# Engineering an antibody Fv against a bacterial DUF2442 domain-containing protein

Target, a DUF2442 domain-containing protein: MIISPKKVWFDEDSMWVGLNDARVIGVPLAWFPRLLNATVAERERFELSAFGIHWEHLDEDISVEGLLAGQGDLTRTPIKVA

Starting Fv, with heavy (HC) and light (LC) chains each numbered sequentially: VH: QVQLVQSGAEVKKPGSSVKVSCKASGGSSNFFPLSWVRQAPGQGLEWMGWIFAVLDLLNYAQKFQGRVIITADESSNTAYMELNSLKSEDTAVYYCAKEDLPPGFYFIFQGLLYLDIWGQGTMVTVSS VL: DIVLTQTPLSLPVSLGDQASISCRSSQSLVDDDGNISLHWYLQKPGQSPKLLIYKASNAASGVPDRFSGSGSGTDFTLKISRVEAEDLGVYFCSQFVPSPPQTFGAGTKLELK

In silico complex, binder last:
């Protein structure tokens, strides 16, 4: 089963990605300067695919595989293997 | 910081139903993994179920299966718990509670792990 | 369901005493990643429960350092090094694993002698 993004939403500091296996990934916007510096309207103009999230007008692609791999030791939530 | 504000106390007759609301405000409250927990007078805590409306997920404790309906309205950040066929033993304080998901950090969540934000509680009294 | 057994159910103390509360689980609360799904709550009279310790040993925000949690597997302990009046109330342990319901211990009432 391919693990795909189901819903994407934002707050001031984070992007949130709900997955089709019921997991939720919280990701700092600071990891993605093009998203961090975009307007709210620009961030919300994305397309979901089986493998990730694409912003045509920002030339940004984020893969679910990349998000699940993470950035090592985070302070609040360990990375979990499904 | 997220706050959970619940609807007011209710007095009900046996056989009737009650619907308690729980509104989230403040902080990062843009999704609802949220649990309902009750406490009979002088008794311990009893988990009833949880909802994660953004992912269409819903679980009920077996004891309440068939009597409890948990719903959410994401546009108003409000969850509801309805308990049907009330009995005197359903007299309790009903709490909504959720995990706070702090922005600005990397997380992977598979559901609620602990409940750090609690509503003020709603007293439901079932008496004839 | 996972059963959590707390002992004692009532713990009379004098202010300044050390207090120790046990929680035993009917099965291991350690997942494949080594995470421990055992948490402690304090409920003061007339108040909602408040998170005190999460994942067995981590203090929640604003919790004084006199509170400590320990344990792994099935045996867990909450300790208060010097009981203060604001610590009086009912202490609950809880667990949540995916699929089975969250469950709570019956509570331990910390009260003055």
């Amino acid at each position: 089963m391919i693990i795909s993004p189901k819903k994407v939403w934002f707050d001031e500091d984070s992007m949130w990605v709900g997955l089709n296996d019921a997991r939720v990934i919280g990701v700092p916007l600071a990891w993605f300067p093009r998203l961090l510096n975009a307007t709210v309207a620009e961030r919300e103009r994305f397309e979901l695919s089986a493998f990730g999230i694409h912003w045509e007008h920002l030339d940004e692609d984020i893969s679910v595989e990349g998000l699940l791999a993470g950035q090592g030791d985070l302070t609040r939530t360990p990375i979990k293997v499904a | 910081q997220v706050q959970l504000v619940q609807s007011g106390a209710e007095v009900k007759k046996p056989g009737s139903s009650v619907k308690v609301s729980c509104k989230a405000s403040g902080g990062s409250s843009n999704f609802f993994p949220l649990s309902w927990v009750r406490q009979a007078p002088g008794q311990g805590l009893e988990w009833m179920g949880w909802i994660f409306a953004v992912l269409d997920l819903l679980n009920y404790a077996q004891k309440f299966q068939g009597r409890v309906i948990i719903t959410a309205d994401e546009s108003s950040n409000t969850a509801y718990m309805e308990l049907n066929s009330l009995k005197s033993e359903d007299t309790a304080v009903y709490y909504c509670a959720k995990e706070d998901l702090p922005p600005g950090f990397y997380f992977i969540f598979q559901g609620l792990l602990y409940l750090d934000i609690w509503g003020q509680g709603t007293m439901v009294t079932v008496s004839s | 369901d996972i059963v959590l057994t707390q002992t004692p159910l009532s713990l009379p103390v004098s202010l300044g005493d050390q207090a120790s509360i046990s929680c035993r689980s009917s099965q291991s609360l350690v997942d494949d990643d080594g995470n421990i799904s055992l948490h402690w709550y304090l409920q003061k009279p007339g108040q909602s429960p408040k998170l005190l310790i999460y994942k067995a040993s981590n203090a929640a925000s604003g919790v004084p350092d006199r509170f400590s949690g320990s344990g792994s597997g099935t045996d867990f302990t909450l300790k208060i090094s010097r009981v203060e009046a604001e610590d009086l109330g009912v202490y609950f342990c809880s667990q949540f694993v995916p699929s089975p319901p969250q469950t709570f211990g019956a509570g331990t009432k910390l009260e003055l002698k």

All structures and binding effects described here are computational predictions, not experimental measurements.

## The heavy-chain loops

Trial 1 combines HC Phe32Leu and Phe105Pro. HC Phe32 has no steady target contact, while HC Phe105, in CDR-H3, grazes target Ser14 and Gly26 through Pro28. If both substitutions are applied, predicted binding rises sharply, and the variant becomes the working design. The pose shifts, HC Pro105 rests on target Pro28, and HC Leu32 makes no steady contact. Proline may favor a loop shape that fits the target, although either substitution could contribute.

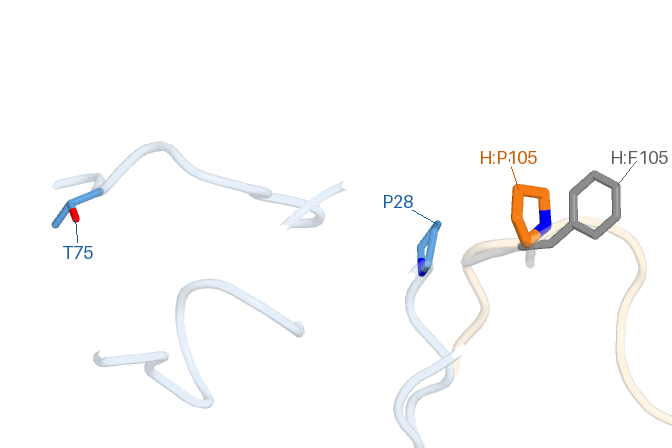
HC Phe105Pro beside target Pro28 and Thr75, with the old side chain gray, the new one orange and target residues blue. The close-ups each come from a single predicted structure, whose polar contacts are dashed; the discussion ignores those that don't recur across predictions.

Trial 2 makes HC Val54Trp and Leu55Ile in CDR-H2. The valine lies against target Lys7 and Trp9; the leucine touches target Gly18 and Ala22 and makes a backbone hydrogen bond to Lys6. The pair makes for a much worse predicted binder. Tryptophan reaches further target residues, including Trp16 and Val24, but the pose shifts and HC Tyr106 loses its hydrogen bond to target Leu68. Added bulk may displace better interactions elsewhere.

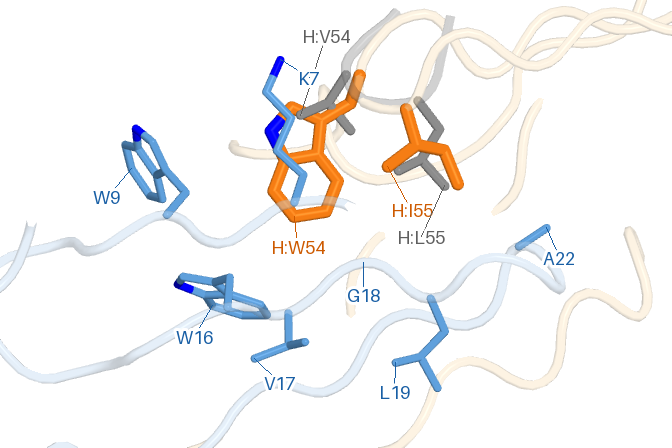
HC Val54Trp and Leu55Ile near target Lys7, Trp9, Trp16 and Ala22.

## CDR-H3 along the target strand and helix

Trial 3 pairs HC Leu32Tyr, at a position without steady contact, with HC Phe109Pro. The phenylalanine packs against target Val24, and their backbones are hydrogen bonded. Computed scoring places the variant far below the working design. No reliable pose emerges. Proline lacks an amide hydrogen and restricts the backbone, so it plausibly disrupts pairing with the target strand.

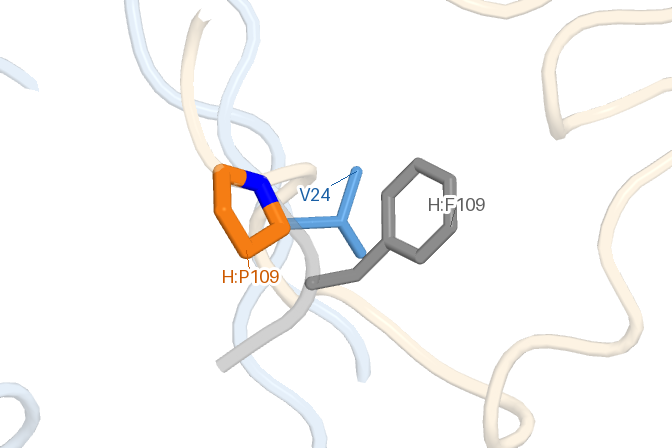
HC Phe109Pro, overlaid on the earlier pose, beside target Val24.

Trial 4 introduces HC Phe107Tyr and LC Pro98Gln. The phenylalanine contacts target Trp16 and Gly26 and pairs with the latter's backbone; the proline has no steady partner. When the pair is modeled, the complex is greatly destabilized. HC Tyr107 keeps the backbone bond but loses the packing, suggesting that a hydroxyl is poorly accommodated here. LC Gln98 gains no contact.

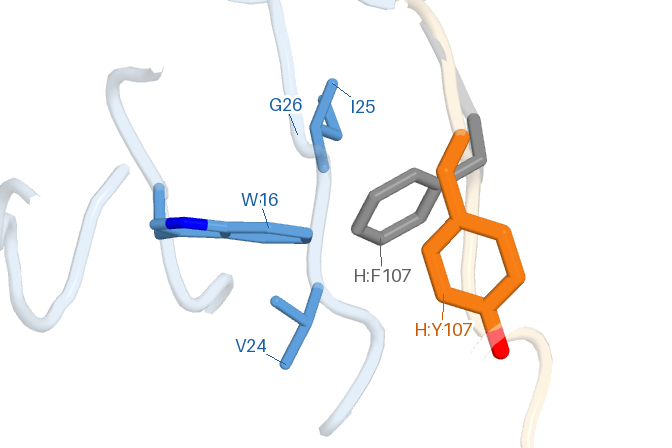
HC Phe107Tyr with target Trp16 and Val24 through Gly26.

Trial 5 tests HC Leu55Glu and Gln110Tyr. The leucine sits against target Gly18 and Ala22, the glutamine against target Arg23. There is reason to expect much weaker binding. The variant cannot be placed with confidence, so the cause is uncertain, though burying a carboxylate where leucine sat could be costly.

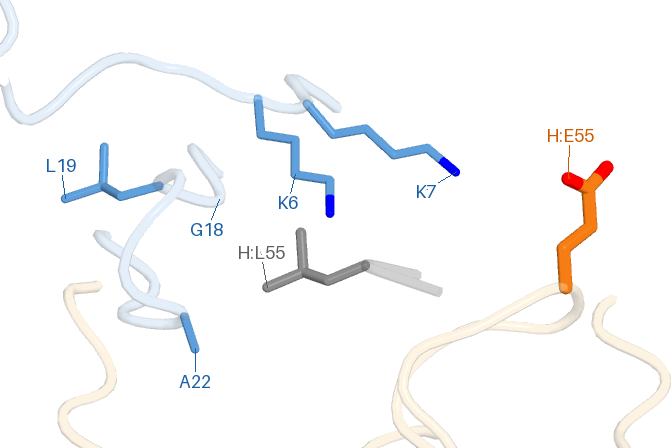
HC Leu55Glu, overlaid on the earlier pose, near target Lys6, Lys7, Gly18 and Ala22.

Trial 6 makes HC Tyr106Met and Phe109Val. The tyrosine nestles against target Val27, Trp31 and Gly70 and hydrogen bonds to the backbone of Leu67, Leu68 and Gly70; the phenylalanine pairs with target Val24. Under these substitutions, predicted affinity falls steeply. The pose shifts, and both new residues only brush the target. Flexible methionine probably cannot replace a flat ring whose hydroxyl engages the end of a helix.

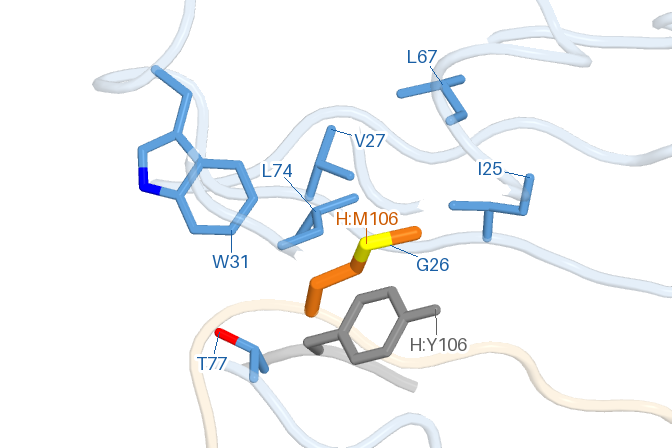
HC Tyr106Met among target Ile25, Val27, Trp31 and Leu67.

Trial 7 combines HC Phe107Ile, at the contact with target Trp16 and Gly26, and LC Asp32Ser, which replaces a residue with no steady partner. If they are applied, binding is predicted to go down. HC Ile107 retains the backbone bond and the contact with target Trp16 but stops packing against Gly26. A flat ring may cover a glycine better than a branched side chain can.

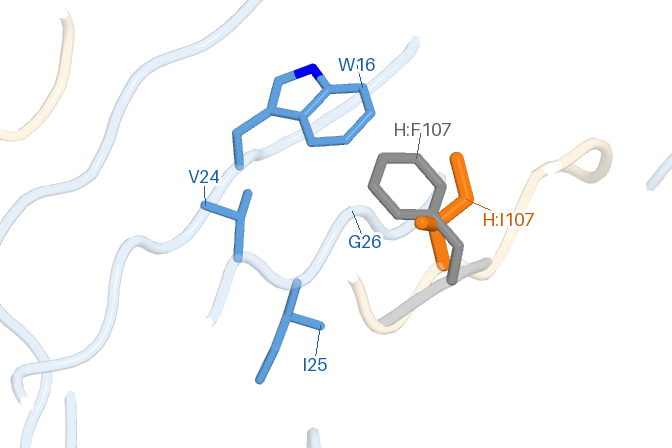
HC Phe107Ile with target Trp16 and Val24 through Gly26.

Trial 8 introduces HC Tyr106Phe and Phe107Ser, removing the hydroxyl that reaches the backbone around target Leu68 and the ring that meets target Trp16. Together they make for a far worse binder in the prediction. In a shifted pose, HC Phe106 still packs but lacks the hydrogen bonds, while HC Ser107 keeps only its backbone bond. Either loss could explain the result.

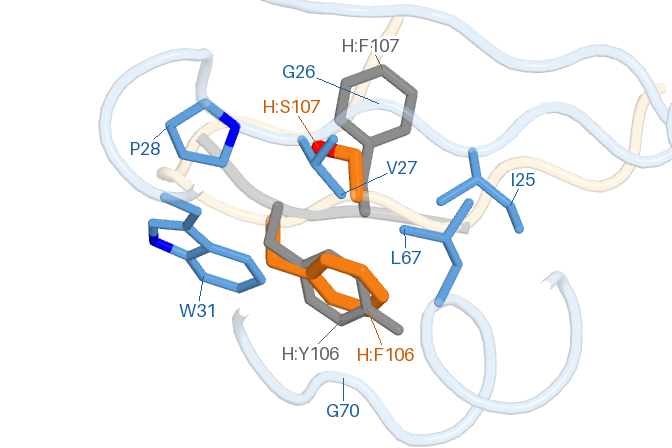
HC Tyr106Phe and Phe107Ser near target Gly26, Val27, Trp31, Leu67 and Gly70.

## Around target Ala22, Arg23 and Val24

Trial 9 pairs HC Leu57Val with HC Gly111Pro. The leucine only skims target Ala22, and the glycine has no steady contact. Computed scoring places the variant above the working design, so both substitutions are carried forward. HC Pro111 now rests on target Ala22, while HC Val57 has no steady contact. Proline may add packing and stiffen the loop, though its effect is not isolated.

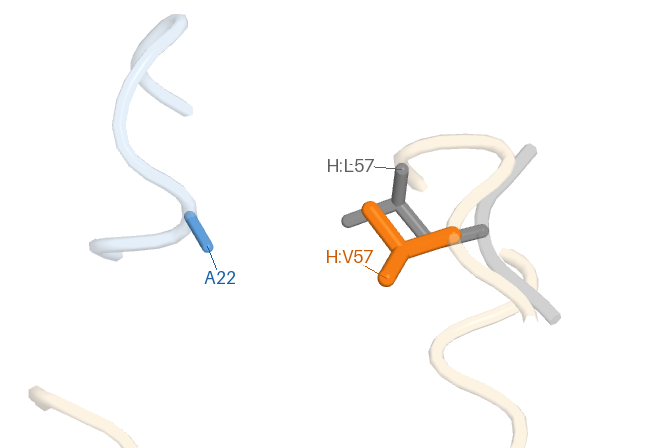
HC Leu57Val beside target Ala22.

Trial 10 makes HC Phe107Ile and Gln110Ser, replacing the ring on target Trp16 and Gly26 and the glutamine on target Arg23. When they are modeled, the complex is destabilized. Isoleucine again gives up packing against target Gly26, and serine scarcely reaches Arg23, probably because it is too short.

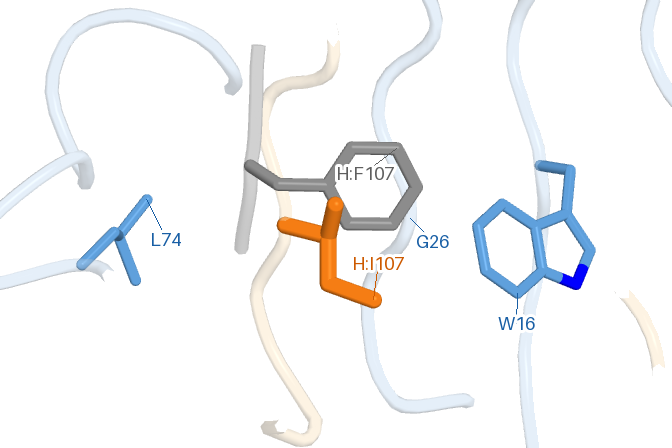
HC Phe107Ile near target Trp16, Gly26 and Leu74, with the old binder overlaid on the new pose.

Trial 11 tests HC Phe52Val and Phe109Ile. HC Phe52 covers target Ala22 and Val24, and HC Phe109 pairs with the latter's backbone. There is reason to expect far weaker binding. The pose shifts; HC Ile109 keeps the backbone bond and packs against target Val24, but HC Val52 loses steady contact. Valine likely cannot span the gap that the ring fills.

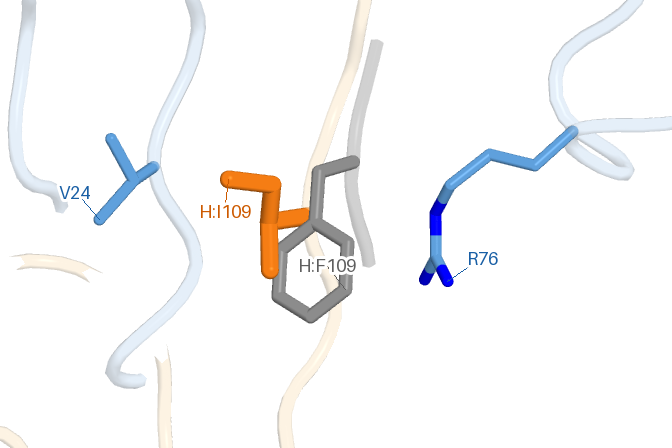
HC Phe109Ile near target Val24 and Arg76, with the old binder overlaid on the new pose.

Trial 12 combines HC Glu99Pro, at a position without steady contact, with HC Phe109Ile, opposite target Val24. Under this pair, computed affinity drops sharply. The backbone bond survives, and HC Ile108 gains packing against target Arg23 and Ile25, while HC Phe52 leaves target Ala22. These contacts do not readily explain so large a loss.

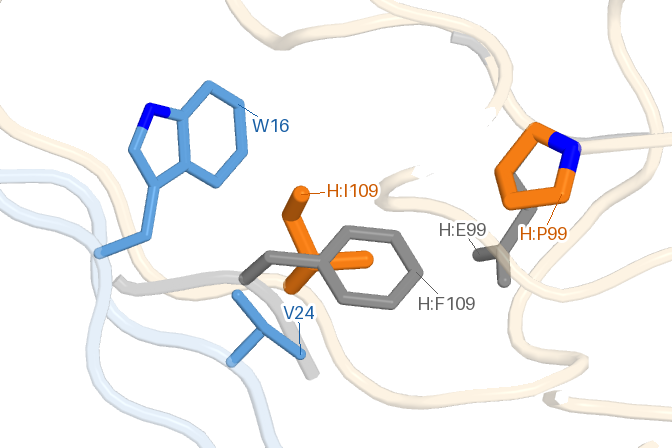
HC Phe109Ile and Glu99Pro near target Trp16 and Val24, with the old binder overlaid on the new pose.

Trial 13 joins HC Phe109Ile and Gln110Ser, whose original residues meet target Val24 and Arg23, respectively. If both are applied, predicted binding goes down greatly. The pose shifts and serine barely reaches target Arg23, although the backbone bond remains. The same serine accompanies a smaller loss in trial 10, suggesting that isoleucine is less tolerated at HC position 109 than at 107.

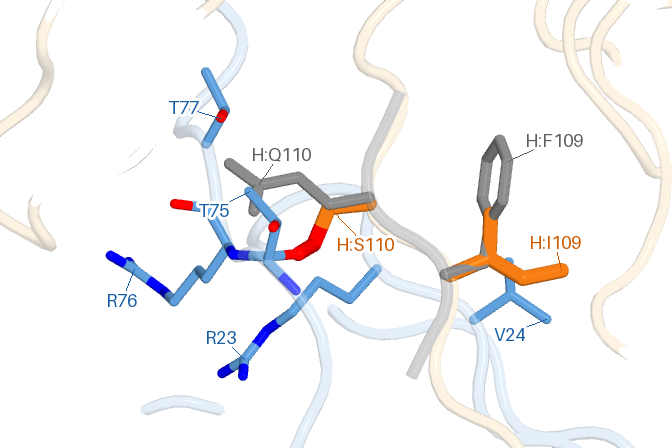
HC Phe109Ile and Gln110Ser near target Arg23, Val24 and Arg76, with the old binder overlaid on the new pose.

## Nonpolar contacts flanking the strand

Trial 14 introduces HC Phe52Val and Tyr114Pro. The phenylalanine covers target Ala22 and Val24; the tyrosine has no steady contact in the working design. The pair makes for a much worse predicted binder. Neither new residue holds onto the target. Lost ring packing would fit trial 11 too, although proline could also distort CDR-H3.

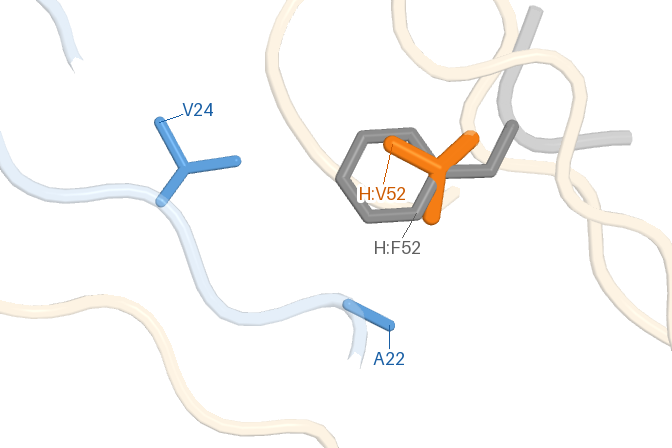
HC Phe52Val beside target Ala22 and Val24.

Trial 15 makes HC Phe107Ile and Ile108Ala, replacing the ring on target Trp16 and Gly26 and the side chain on target Leu68. Computed scoring places the variant far below the working design. No dependable pose is found. Since other variants with HC Ile107 retain a pose and lose less, shortening HC Ile108 probably removes useful hydrophobic support.

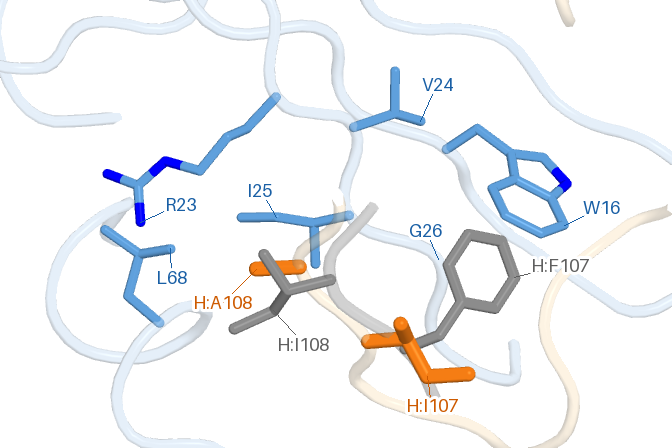
HC Phe107Ile and Ile108Ala near target Trp16, Ile25, Gly26 and Leu68.

## The interface as a whole

The best design is that of trial 9, carrying HC Phe32Leu, Leu57Val, Phe105Pro and Gly111Pro with an unchanged LC. It is predicted to bind far better than the starting Fv, and its interface is modeled with confidence.

Final sequence: VH: QVQLVQSGAEVKKPGSSVKVSCKASGGSSNFLPLSWVRQAPGQGLEWMGWIFAVLDVLNYAQKFQGRVIITADESSNTAYMELNSLKSEDTAVYYCAKEDLPPGPYFIFQPLLYLDIWGQGTMVTVSS VL: DIVLTQTPLSLPVSLGDQASISCRSSQSLVDDDGNISLHWYLQKPGQSPKLLIYKASNAASGVPDRFSGSGSGTDFTLKISRVEAEDLGVYFCSQFVPSPPQTFGAGTKLELK

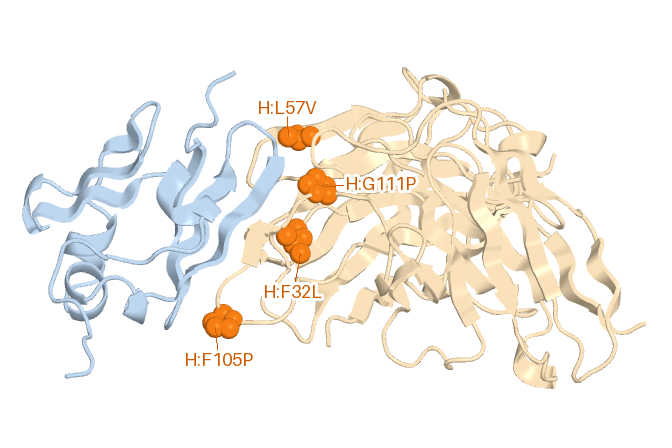
The final complex, with the target pale blue, the binder pale orange and substituted side chains as orange spheres.

The predictions favor a CDR-H3 that pairs with the target strand, joining the backbones of HC Phe107 and Phe109 to target Gly26 and Val24. Phenylalanine appears preferable at both positions, since keeping the backbone bonds alone is not enough. HC Tyr106 supplies a ring for target Val27 and Trp31 and a hydroxyl for the backbone of Leu67 and Leu68. A sizable hydrophobic residue suits HC position 108, and glutamine at HC 110 reaches target Arg23. Prolines at HC 105 and 111 flank this segment, resting on target Pro28 and Ala22.

In CDR-H2, the predictions favor an aromatic ring at HC 52, compact valine at 54 and nonpolar leucine at 55. They argue against added bulk or charge at the latter two positions, proline within the paired segment, and trimming side chains that already pack well. Because every trial changes two residues, each single-position preference remains an inference.